The target is a YbaK/aminoacyl-tRNA synthetase-associated domain-containing protein from a Micrarchaeota archaeon.

Target sequence: MNEQRLIAMLELNHIEHRIVRHAPVYNIAEACSELGKKPKEEVKNLLLKDEKGFFLLVILGDRKADLKALQIARKTKKISLATPEEVKEKTGVSVGAVNLFSYPIVYVDYSVCSLEEINVHPDDNSVTVFAETTGALKLLKNPVFGSFSKS

Starting minibinder sequence: MNEEVARELAKAIVKGSPENLKSLAEQIRAARFALRNIAPGGSLKVVLFPSPTGPAYIFTATDEEKDEVIARLEELLELAEKQAKEKEQ

Structure prediction before any mutation:
């Protein structure tokens, strides 16, 4: 999703947001440094797959996916990370540009609800949009909430 | 949330350790937050783990159902907090 489409969606839905422009970043450590943020203050968005198909997992940047919890919730046996090719095919963007709106099936870790704002990356590694958390989560159509991360 | 799920959650709460009940209370508070912020006409699914080794409890709630489901979750939250406090003493 490009910046213009993302901002238009947020404005149409009256969601408070702010735009930060920064040097290009290529990993979470660079992004946190440019934004003055700690990994626990940002989300990361993982496209995962299992026997039932693909789904997006949203967790805090300093946590890991809890694959056992996800397998229980999805009633599947094997979960793996989508390949970069699969990410591009399924979301239309590269791995670094996946945000919580990039795929229709979304699993949200409960800890995400503690943030005041959620980082939403357009397809531009020099721009970060922060959207107010409750507004951003309301745009998810049928999200699944649970304890899906671990330290 | 149907009565069977609520009843089974209540049973799990009565048997839970103080540590697991505190974790469950945090999960219930987050679920309540998510339900309060459900999109108009939308739905969401909630997954609760009363313990790390036991079964998960899963239910779907719609925007129309949210006030009823929140009320049920608040009852379960009170029970979990009471049980955790009593078992620590």
């Amino acid at each position: 999703m490009n910046e213009q489409r993302l901002i238009a969606m947020l404005e149409l839905n009256h969601i408070e947001h702010r735009i930060v422009r920064h040097a290009p970043v290529y990993n979470i450590a660079e992004a946190c440094s440019e934004l003055g943020k700690k990994p626990k203050e940002e989300v990361k968005n993982l496209l995962l797959k299992d026997e039932k198909g693909f789904f997006l997992l949203v967790i805090l940047g300093d946590r890991k996916a809890d694959l056992k919890a996800l397998q229980i919730a999805r009633k599947t046996k094997k979960i793996s990370l989508a390949t970069p090719e699969e990410v591009k095919e399924k979301t239309g963007v590269s791995v670094g540009a996946v945000n919580l709106f990039s795929y229709p099936i979304v699993y949200v870790d409960y800890s995400v609800c503690s943030l005041e704002e959620i980082n939403v990356h357009p397809d531009d590694n020099s721009v970060t949009v922060f959207a107010e958390t409750t507004g951003a989560l309301k745009l998810l159509k049928n999200p699944v909430f649970g304890s899906f991360s671990k330290s | 949330m149907n009565e069977e799920v609520a009843r089974e959650l209540a049973k799990a709460i009565v048997k839970g350790s103080p540590e697991n009940l505190k974790s469950l209370a945090e999960q219930i508070r987050a679920a309540r937050f998510a339900l309060r912020n459900i999109a108009p006409g939308g739905s969401l699914k909630v997954v609760l783990f009363p313990s790390p080794t036991g079964p998960a409890y899963i239910f779907t709630a719609t925007d129309e159902e949210k006030d009823e489901v929140i009320a049920r979750l608040e009852e379960l939250l009170e029970l979990a907090e009471k049980q955790a406090k009593e078992k620590e003493q």

Every structure here is a computed model, and every effect on binding is predicted from those models rather than measured.

## Step 1: Positions 37 and 49

We begin with p.Asn37Arg and p.Phe49Tyr. Asn37, in the binder's second helix, rests against target Thr134 and Lys138, while Phe49, in a loop, lies on target Ala69 and Ile72. The variant's predicted grip on the target loosens sharply, so the starting design remains our incumbent, the best so far.

Arg37 now hydrogen-bonds to target Thr134, and Tyr49 to the backbone of target Ala69. But position 37 loses target Lys138, and binder Phe33 loses target Thr134. Perhaps the new bonds cannot repay the lost packing and the cost of taking polar groups out of water.

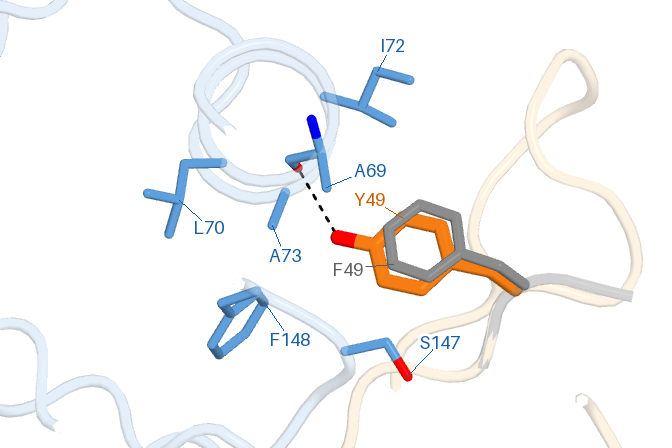
Here is p.Phe49Tyr, with the old side chain gray, the new one orange, and target residues including Ala69, Ile72 and Ser147 blue. Dashes in these pictures mark polar contacts in a single prediction; the description keeps to bonds found in a majority of the models.

## Step 2: Positions 27, 43 and 49

Next come p.Gln27Trp, p.Ser43Glu and p.Phe49Thr. Gln27, in the binder's second helix, leans on target Tyr110; Ser43, in its first strand, hydrogen-bonds to target Asn142; and Phe49 covers target Ala69 and Ile72. The variant is predicted to bind far less strongly. It cannot be placed reliably on the target, so we have no new contacts to explain why.

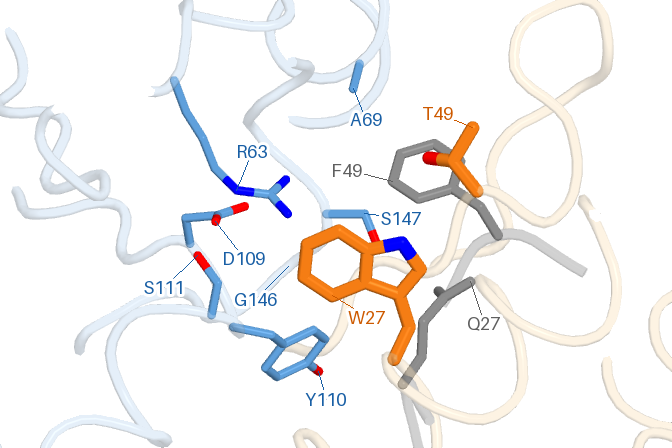
We see p.Gln27Trp and p.Phe49Thr with target Ala69, Tyr110 and Ser147.

## Step 3: Positions 31, 37 and 47

Now take p.Ala31Leu, p.Asn37Leu and p.Val47Leu. On the binder's helix, Ala31 meets target Tyr110, and Asn37 meets target Thr134 and Lys138. On its first strand, Val47 touches target Ala73 and Phe148, and its backbone hydrogen-bonds to target Tyr110 and the Phe145 backbone. The predicted consequence for complex formation is a large loss. No trustworthy arrangement emerges. Leucine may crowd sites that held alanine and valine, though we cannot separate the substitutions.

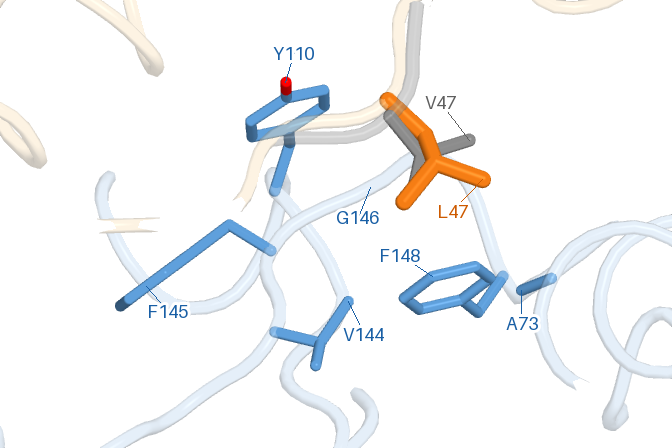
This is p.Val47Leu among target Ala73, Tyr110, Phe145 and Phe148.

## Step 4: Positions 30, 44 and 48

Here we have p.Ala30Asn, p.Leu44Phe and p.Leu48Lys. The binder's helical Ala30 sits against target Tyr110. On the first strand, Leu44 nestles against target Pro143 and Phe145, and Leu48 grazes target Tyr110. We expect a much poorer binder than the incumbent. Its position on the target is uncertain; a bulkier ring at 44 or a new charge at 48 might disturb the strand.

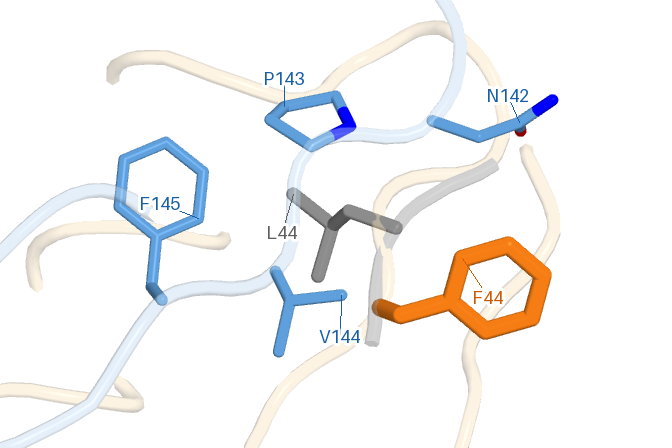
Target Asn142, Pro143, Val144 and Phe145 appear beside p.Leu44Phe.

## Step 5: Positions 43 and 56

Consider p.Ser43Val with p.Ala56Val. Binder Ser43 hydrogen-bonds to target Asn142, and Ala56, in a loop, just brushes target Ile72. Upon these substitutions, the complex is predicted to form much less readily. Valine has no hydroxyl to offer a polar partner, which could matter, but without a dependable model of the complex that remains a guess.

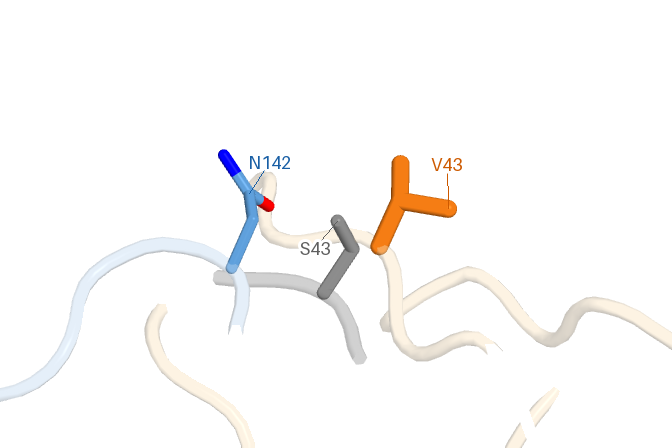
Here p.Ser43Val is shown with target Asn142.

## Step 6: Positions 44 and 52

This step pairs p.Leu44Gln with p.Pro52Gln. Binder Leu44 lies against target Pro143 and Phe145, whereas the loop residue Pro52 has no lasting contact. Think of the pair as a major downgrade to predicted binding.

Gln44 touches the same target residues, and Gln52 stays free, so the contacts alone do not explain it. A long side chain ending in an amide may suit those nonpolar rings poorly, or the loop may miss proline's rigidity.

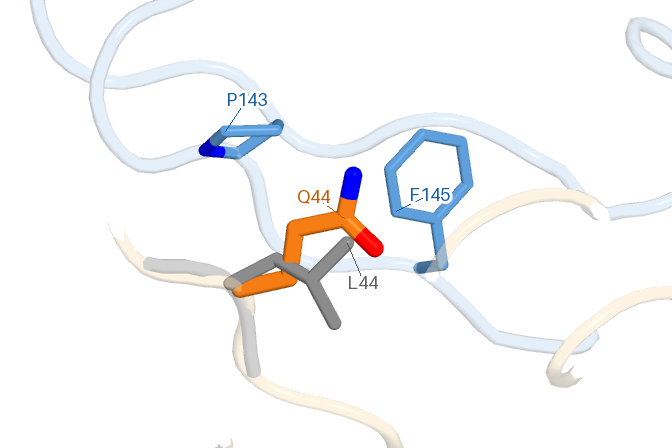
We see p.Leu44Gln next to target Pro143 and Phe145.

## Step 7: Positions 33, 37 and 58

Now come p.Phe33Trp, p.Asn37Gln and p.Ile58Val. From the binder's second helix, Phe33 presses on target Cys113 and Thr134, and Asn37 on target Thr134 and Lys138. Ile58, in the second strand, skims target Ala73. The variant's computed grip loosens greatly, and no clear binding geometry appears. Enlarging side chains a helical turn apart may overfill the space around target Thr134.

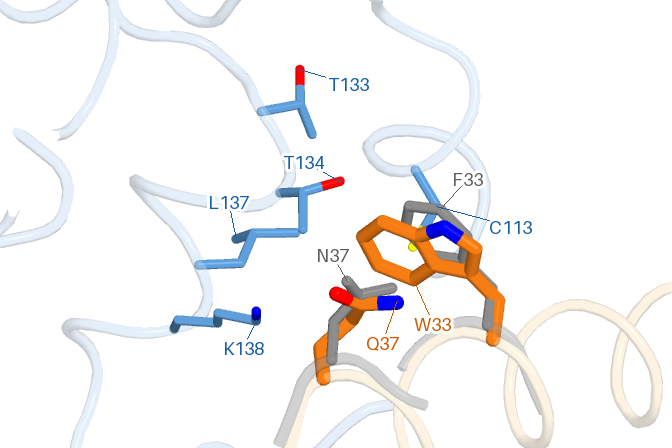
This view shows p.Phe33Trp and p.Asn37Gln with target Cys113, Thr134 and Lys138.

## Step 8: Positions 33 and 34

On the same helix, take p.Phe33Pro and p.Ala34Asn. Binder Phe33 contacts target Cys113 and Thr134, and Ala34 faces target Phe145. According to the prediction, the variant probably binds far less strongly. We get no reliable contacts, but losing an aromatic ring while adding a polar amide plausibly makes this face a poorer match for a largely nonpolar patch.

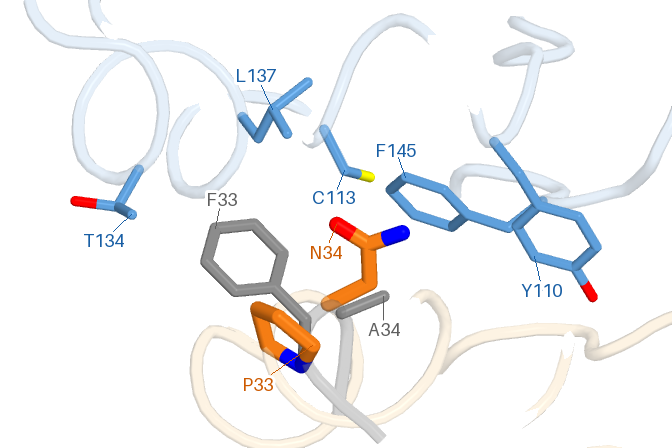
Laid onto the earlier design's pose, p.Phe33Pro and p.Ala34Asn appear with target Cys113, Thr134 and Phe145.

## Step 9: Positions 16 and 45

Next are p.Gly16Glu and p.Lys45Ser. Gly16, in a binder loop, makes no persistent contact. Lys45, in the first strand, pairs its backbone with those of target Pro143 and Phe145 and touches target Val144. The predicted consequence for complex formation is a large gain, and both substitutions enter the new incumbent.

Ser45 keeps those contacts, and Glu16 stays off the interface. Binder Phe49 gains target Phe148 and Ile58 settles on target Ala73, while Asn37 loses target Lys138. A small side chain at 45 may let the strand seat better, but we cannot exclude an indirect contribution from Glu16.

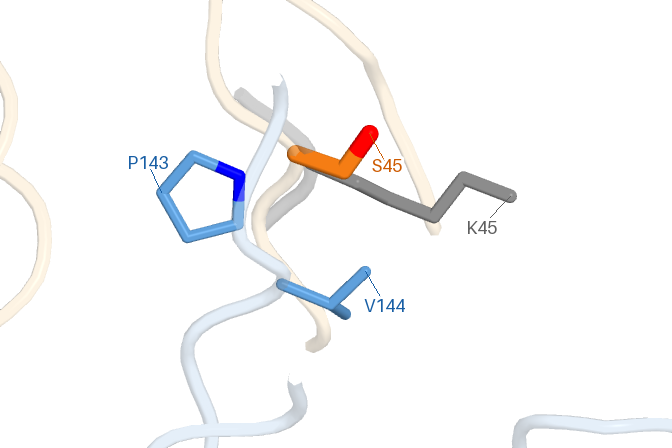
Here is p.Lys45Ser alongside target Pro143 and Val144.

## Step 10: Positions 30, 33 and 49

To that incumbent we add p.Ala30Ser, p.Phe33Tyr and p.Phe49Val. Binder Ala30 touches target Tyr110, Phe33 touches target Cys113 and Thr134, and Phe49 now spans target Ala69, Ile72, Ser147 and Phe148. The prediction is a much poorer binder than the incumbent.

Ser30 keeps its partner and Tyr33 hydrogen-bonds to target Thr134, but Val49 falls out of contact. Binder Gln27 and Ala39 also lose target Ser147 and Lys138, respectively. Accommodating the tyrosine hydroxyl may shift the helix, although no single substitution can be blamed.

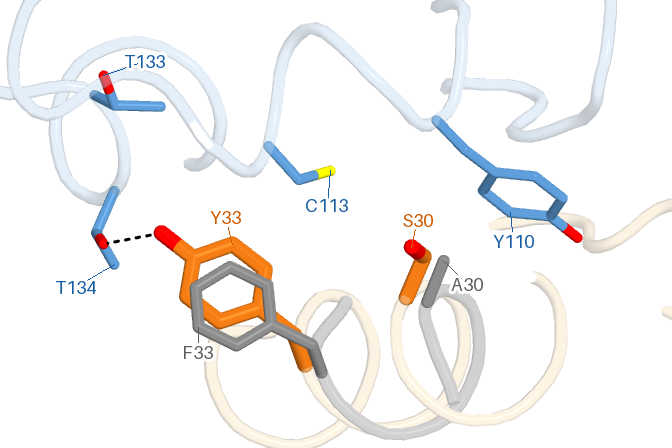
We see p.Phe33Tyr and p.Ala30Ser with target Tyr110, Cys113 and Thr134.

## Step 11: Positions 33, 38 and 46

Now consider p.Phe33Gln, p.Ile38Glu and p.Val46Thr. Binder Phe33 rests on target Cys113 and Thr134; the loop's Ile38 and the strand's Val46 only graze target Lys138 and Phe145, respectively. Upon these substitutions, the complex is expected to form far less readily. Its geometry is unresolved. Each substitution makes a hydrophobic side chain more polar, which could weaken either the interface or the binder's own fold.

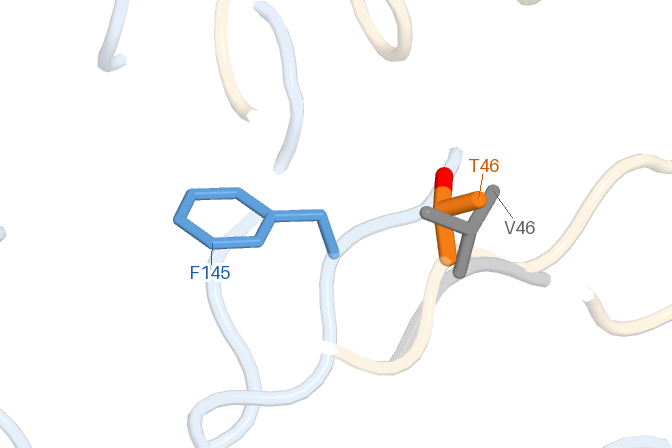
Target Phe145 is drawn with p.Val46Thr, the variant overlaid on the earlier design's pose.

## Step 12: Positions 45 and 47

We turn to p.Ser45Asn and p.Val47Ile. Both binder positions hydrogen-bond to the target's backbone, with Ser45 also touching target Val144, and Val47 target Ala73 and Phe148. Think of these as a severe downgrade to predicted binding. The model offers no convincing placement. Paired backbones fix where side chains point, so even modest extra bulk may be hard to accommodate.

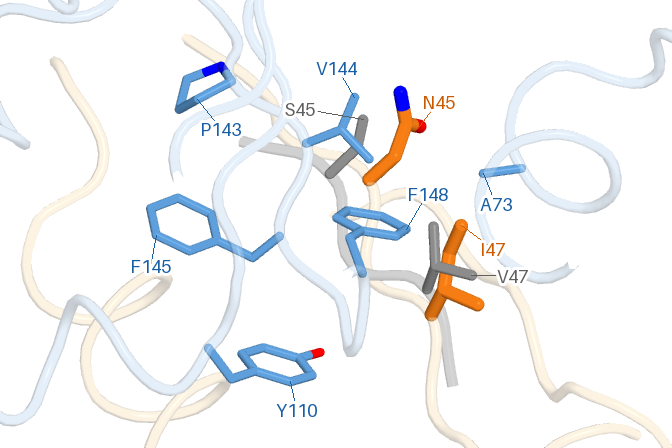
Here are p.Val47Ile and p.Ser45Asn with target Ala73, Val144, Phe145 and Phe148.

## Step 13: Positions 27 and 45

This step combines p.Gln27Ile and p.Ser45Tyr. Binder Gln27 lies against target Tyr110 and Ser147, while Ser45 runs alongside target Pro143 through Phe145. The variant's predicted grip loosens markedly, leaving no credible complex to inspect. That would fit a preference for a small residue at 45, though the substitution at 27 may also cost something.

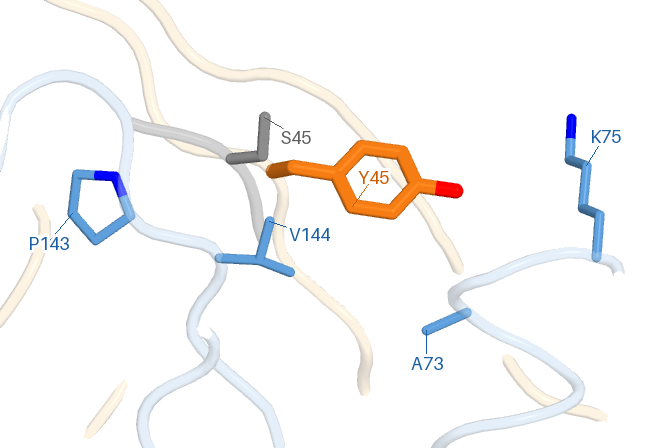
This is p.Ser45Tyr with target Ala73, Lys75, Pro143 and Val144.

## Step 14: Positions 49 and 54

Now look at p.Phe49Ala and p.Gly54Arg, both at binder loop positions. Phe49 contacts target Ala69, Ile72, Ser147 and Phe148, and Gly54 brushes target Ile72. The variant is predicted to bind about as strongly, and the incumbent stays.

Ala49 has no lasting contact, and Arg54 still only brushes target Ile72. Binder Gln27 loses target Ser147, and Ile58 loses target Ala73. The ring may therefore matter less than its contacts suggest, or arginine may compensate in a way we cannot see.

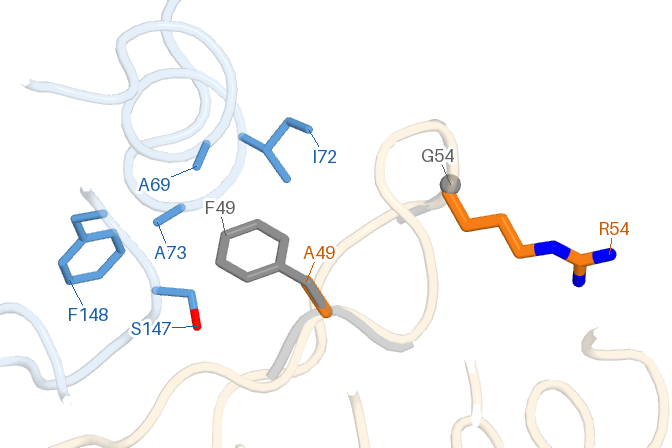
We see p.Phe49Ala and p.Gly54Arg with target Ala69, Ile72, Ser147 and Phe148.

## Step 15: Positions 34, 58 and 60

Next come p.Ala34Pro, p.Ile58Glu and p.Thr60Ser. The binder's helical Ala34 touches target Phe145. In the second strand, Ile58 touches target Ala73, and Thr60 has no regular partner. The predicted consequence for complex formation is a gain, and all three are carried into the new incumbent.

Pro34 reaches target Cys113 as well as Phe145, while Glu58 and Ser60 make no sustained contact. Binder Phe33, Val47 and Phe49 lose target Thr134, Ala73 and Ser147, respectively. Proline often strains a helix, yet its compact nonpolar ring may fit this patch. The benefit could equally come from the strand substitutions.

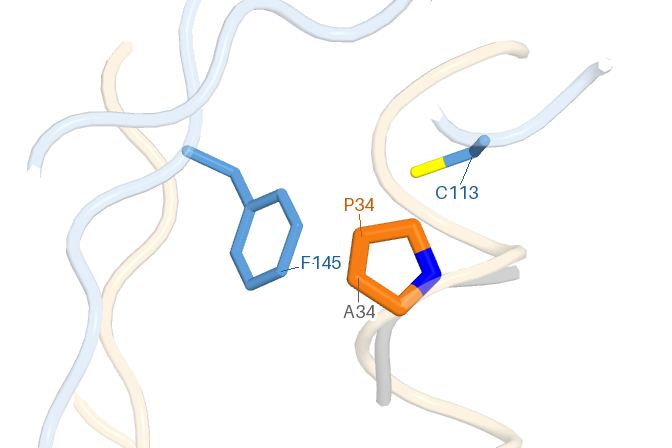
Here p.Ala34Pro appears with target Cys113 and Phe145.

## Step 16: Positions 45, 49 and 53

Take p.Ser45Val, p.Phe49Leu and p.Thr53Val. Binder Ser45 pairs with the target backbone around Val144, Phe49 lies on target Ala69, Ile72 and Phe148, and the loop's Thr53 skims target Ile72. We expect a far poorer binder than the incumbent. No placement is dependable. Valine generally favors strands, so if position 45 is responsible, the trouble may be its branched shape.

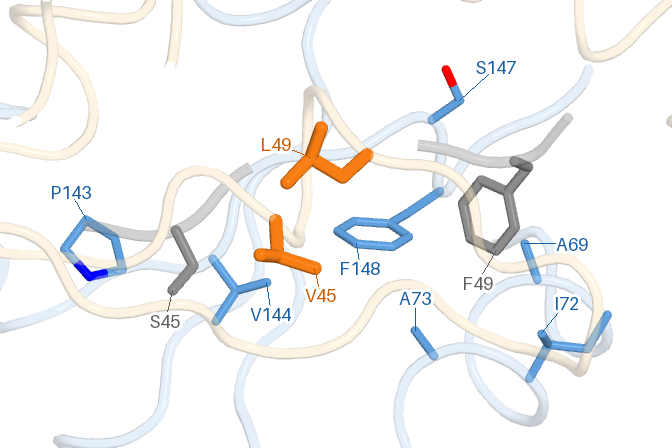
Superimposed on the earlier design's pose, p.Phe49Leu and p.Ser45Val appear with target Ala69, Ile72, Val144 and Phe148.

## Step 17: Positions 11, 30 and 56

Here we have p.Lys11Pro, p.Ala30Asn and p.Ala56Gly. Lys11, in the binder's first helix, has no stable contact; Ala30 meets target Tyr110; and Ala56 grazes target Ile72 and Ala73. Upon these substitutions, the complex is predicted to form about as readily, so we keep the incumbent.

Pro11 stays off the interface, Asn30 still meets target Tyr110, and Gly56 grazes only target Ile72. Binder Val47 loses its backbone hydrogen bond to target Tyr110. Asparagine at 30 thus seems tolerable here, suggesting that its companions, or the different background, caused the loss in step 4.

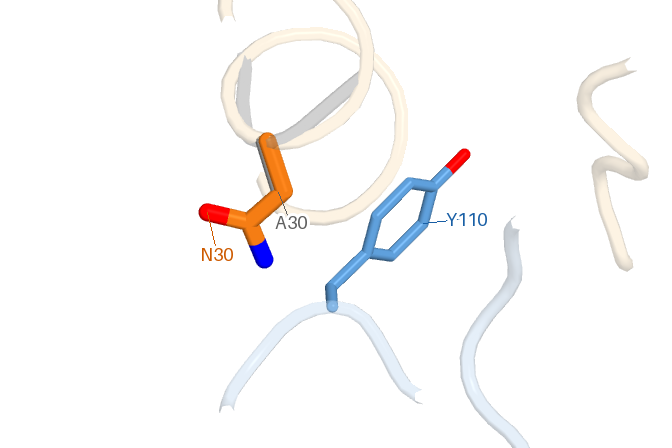
This view shows p.Ala30Asn beside target Tyr110.

## Step 18: Positions 15, 58 and 72

Now come p.Lys15Gly, p.Glu58Ile and p.Arg72Leu, in the binder's first helix, second strand and third helix. None of the old residues holds a contact with the target. Think of this set as a large downgrade to predicted binding.

The restored Ile58 touches target Tyr110, while Gly15 and Leu72 of the binder stay out of contact, so lost packing is no explanation. Glutamate may be preferable at 58, consistent with step 15, or the other substitutions may destabilize the binder's helices.

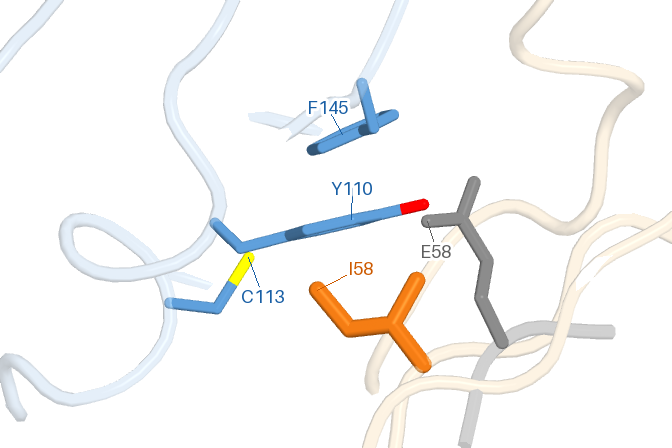
With the old binder laid onto the new pose, p.Glu58Ile appears with target Tyr110, Cys113 and Phe145.

## Step 19: Positions 34, 44 and 56

Consider p.Pro34Ala, p.Leu44Thr and p.Ala56Ser. Binder Pro34 touches target Cys113 and Phe145, Leu44 touches target Pro143 and Phe145, and Ala56 brushes target Ile72 and Ala73. The predicted grip neither tightens nor loosens appreciably, and the incumbent stands.

Ala34 and Thr44 keep only target Phe145, while Ser56 brushes the same partners. Binder Asn37, Ala39 and Ser43 lose target Thr134, Lys138 and Asn142, respectively, but Ile38 gains target Cys113, Thr134 and Leu137. That new packing may offset the losses, and neither Pro34 nor Leu44 appears indispensable.

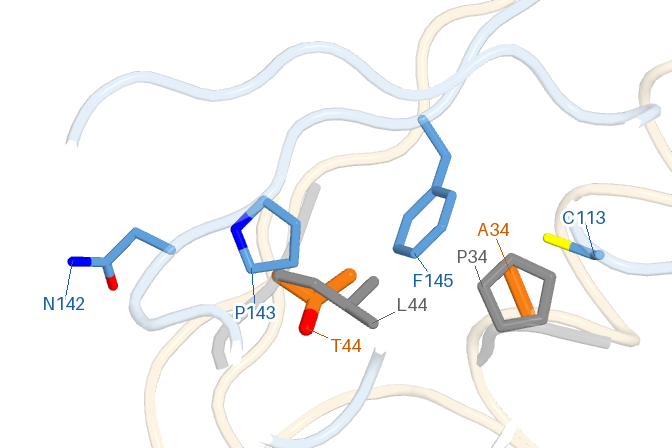
We see p.Leu44Thr and p.Pro34Ala with target Cys113, Asn142, Pro143 and Phe145.

## What the predictions favor

The overall best is the incumbent from step 15, carrying p.Gly16Glu, p.Ala34Pro, p.Lys45Ser, p.Ile58Glu and p.Thr60Ser. It is predicted to bind far better than the start, and its interface is modelled with confidence.

Final sequence: MNEEVARELAKAIVKESPENLKSLAEQIRAARFPLRNIAPGGSLSVVLFPSPTGPAYEFSATDEEKDEVIARLEELLELAEKQAKEKEQ

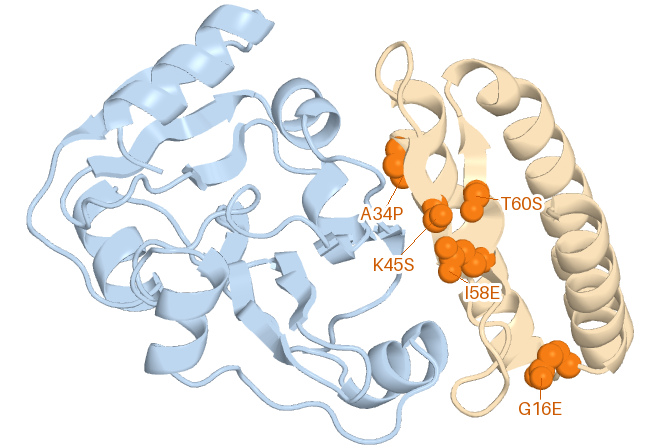
The whole final complex shows the target in pale blue and the binder in pale orange, with side chains that differ from the start as orange spheres.

So what does this target want? First, the predictions favor a binder strand whose backbone, at 45 and 47, pairs with target Pro143 and Phe145. Keep a small serine at 45 and valine at 47, with Ser43 available to target Asn142. At 44, leucine suits the nonpolar rings and threonine is tolerated in one combination, whereas variants with glutamine or phenylalanine fare badly.

Second, they favor a compact helical face on the binder: alanines at 30 and 31 against target Tyr110, with some latitude at 30; phenylalanine at 33 against target Cys113; proline or alanine at 34 against target Phe145; and asparagine at 37 near target Thr134. Binder Phe49 covers target Ala69, Ile72 and Phe148, but can give way to alanine when Arg54 accompanies it. Binder Glu16, Glu58 and Ser60 belong to the favored combinations despite making no lasting contact.

Because the substitutions always come in groups, these preferences are inferences. The predictions argue against adding bulk at binder positions 45 and 47, replacing Phe33 or Asn37, and giving up existing packing for a new hydrogen bond.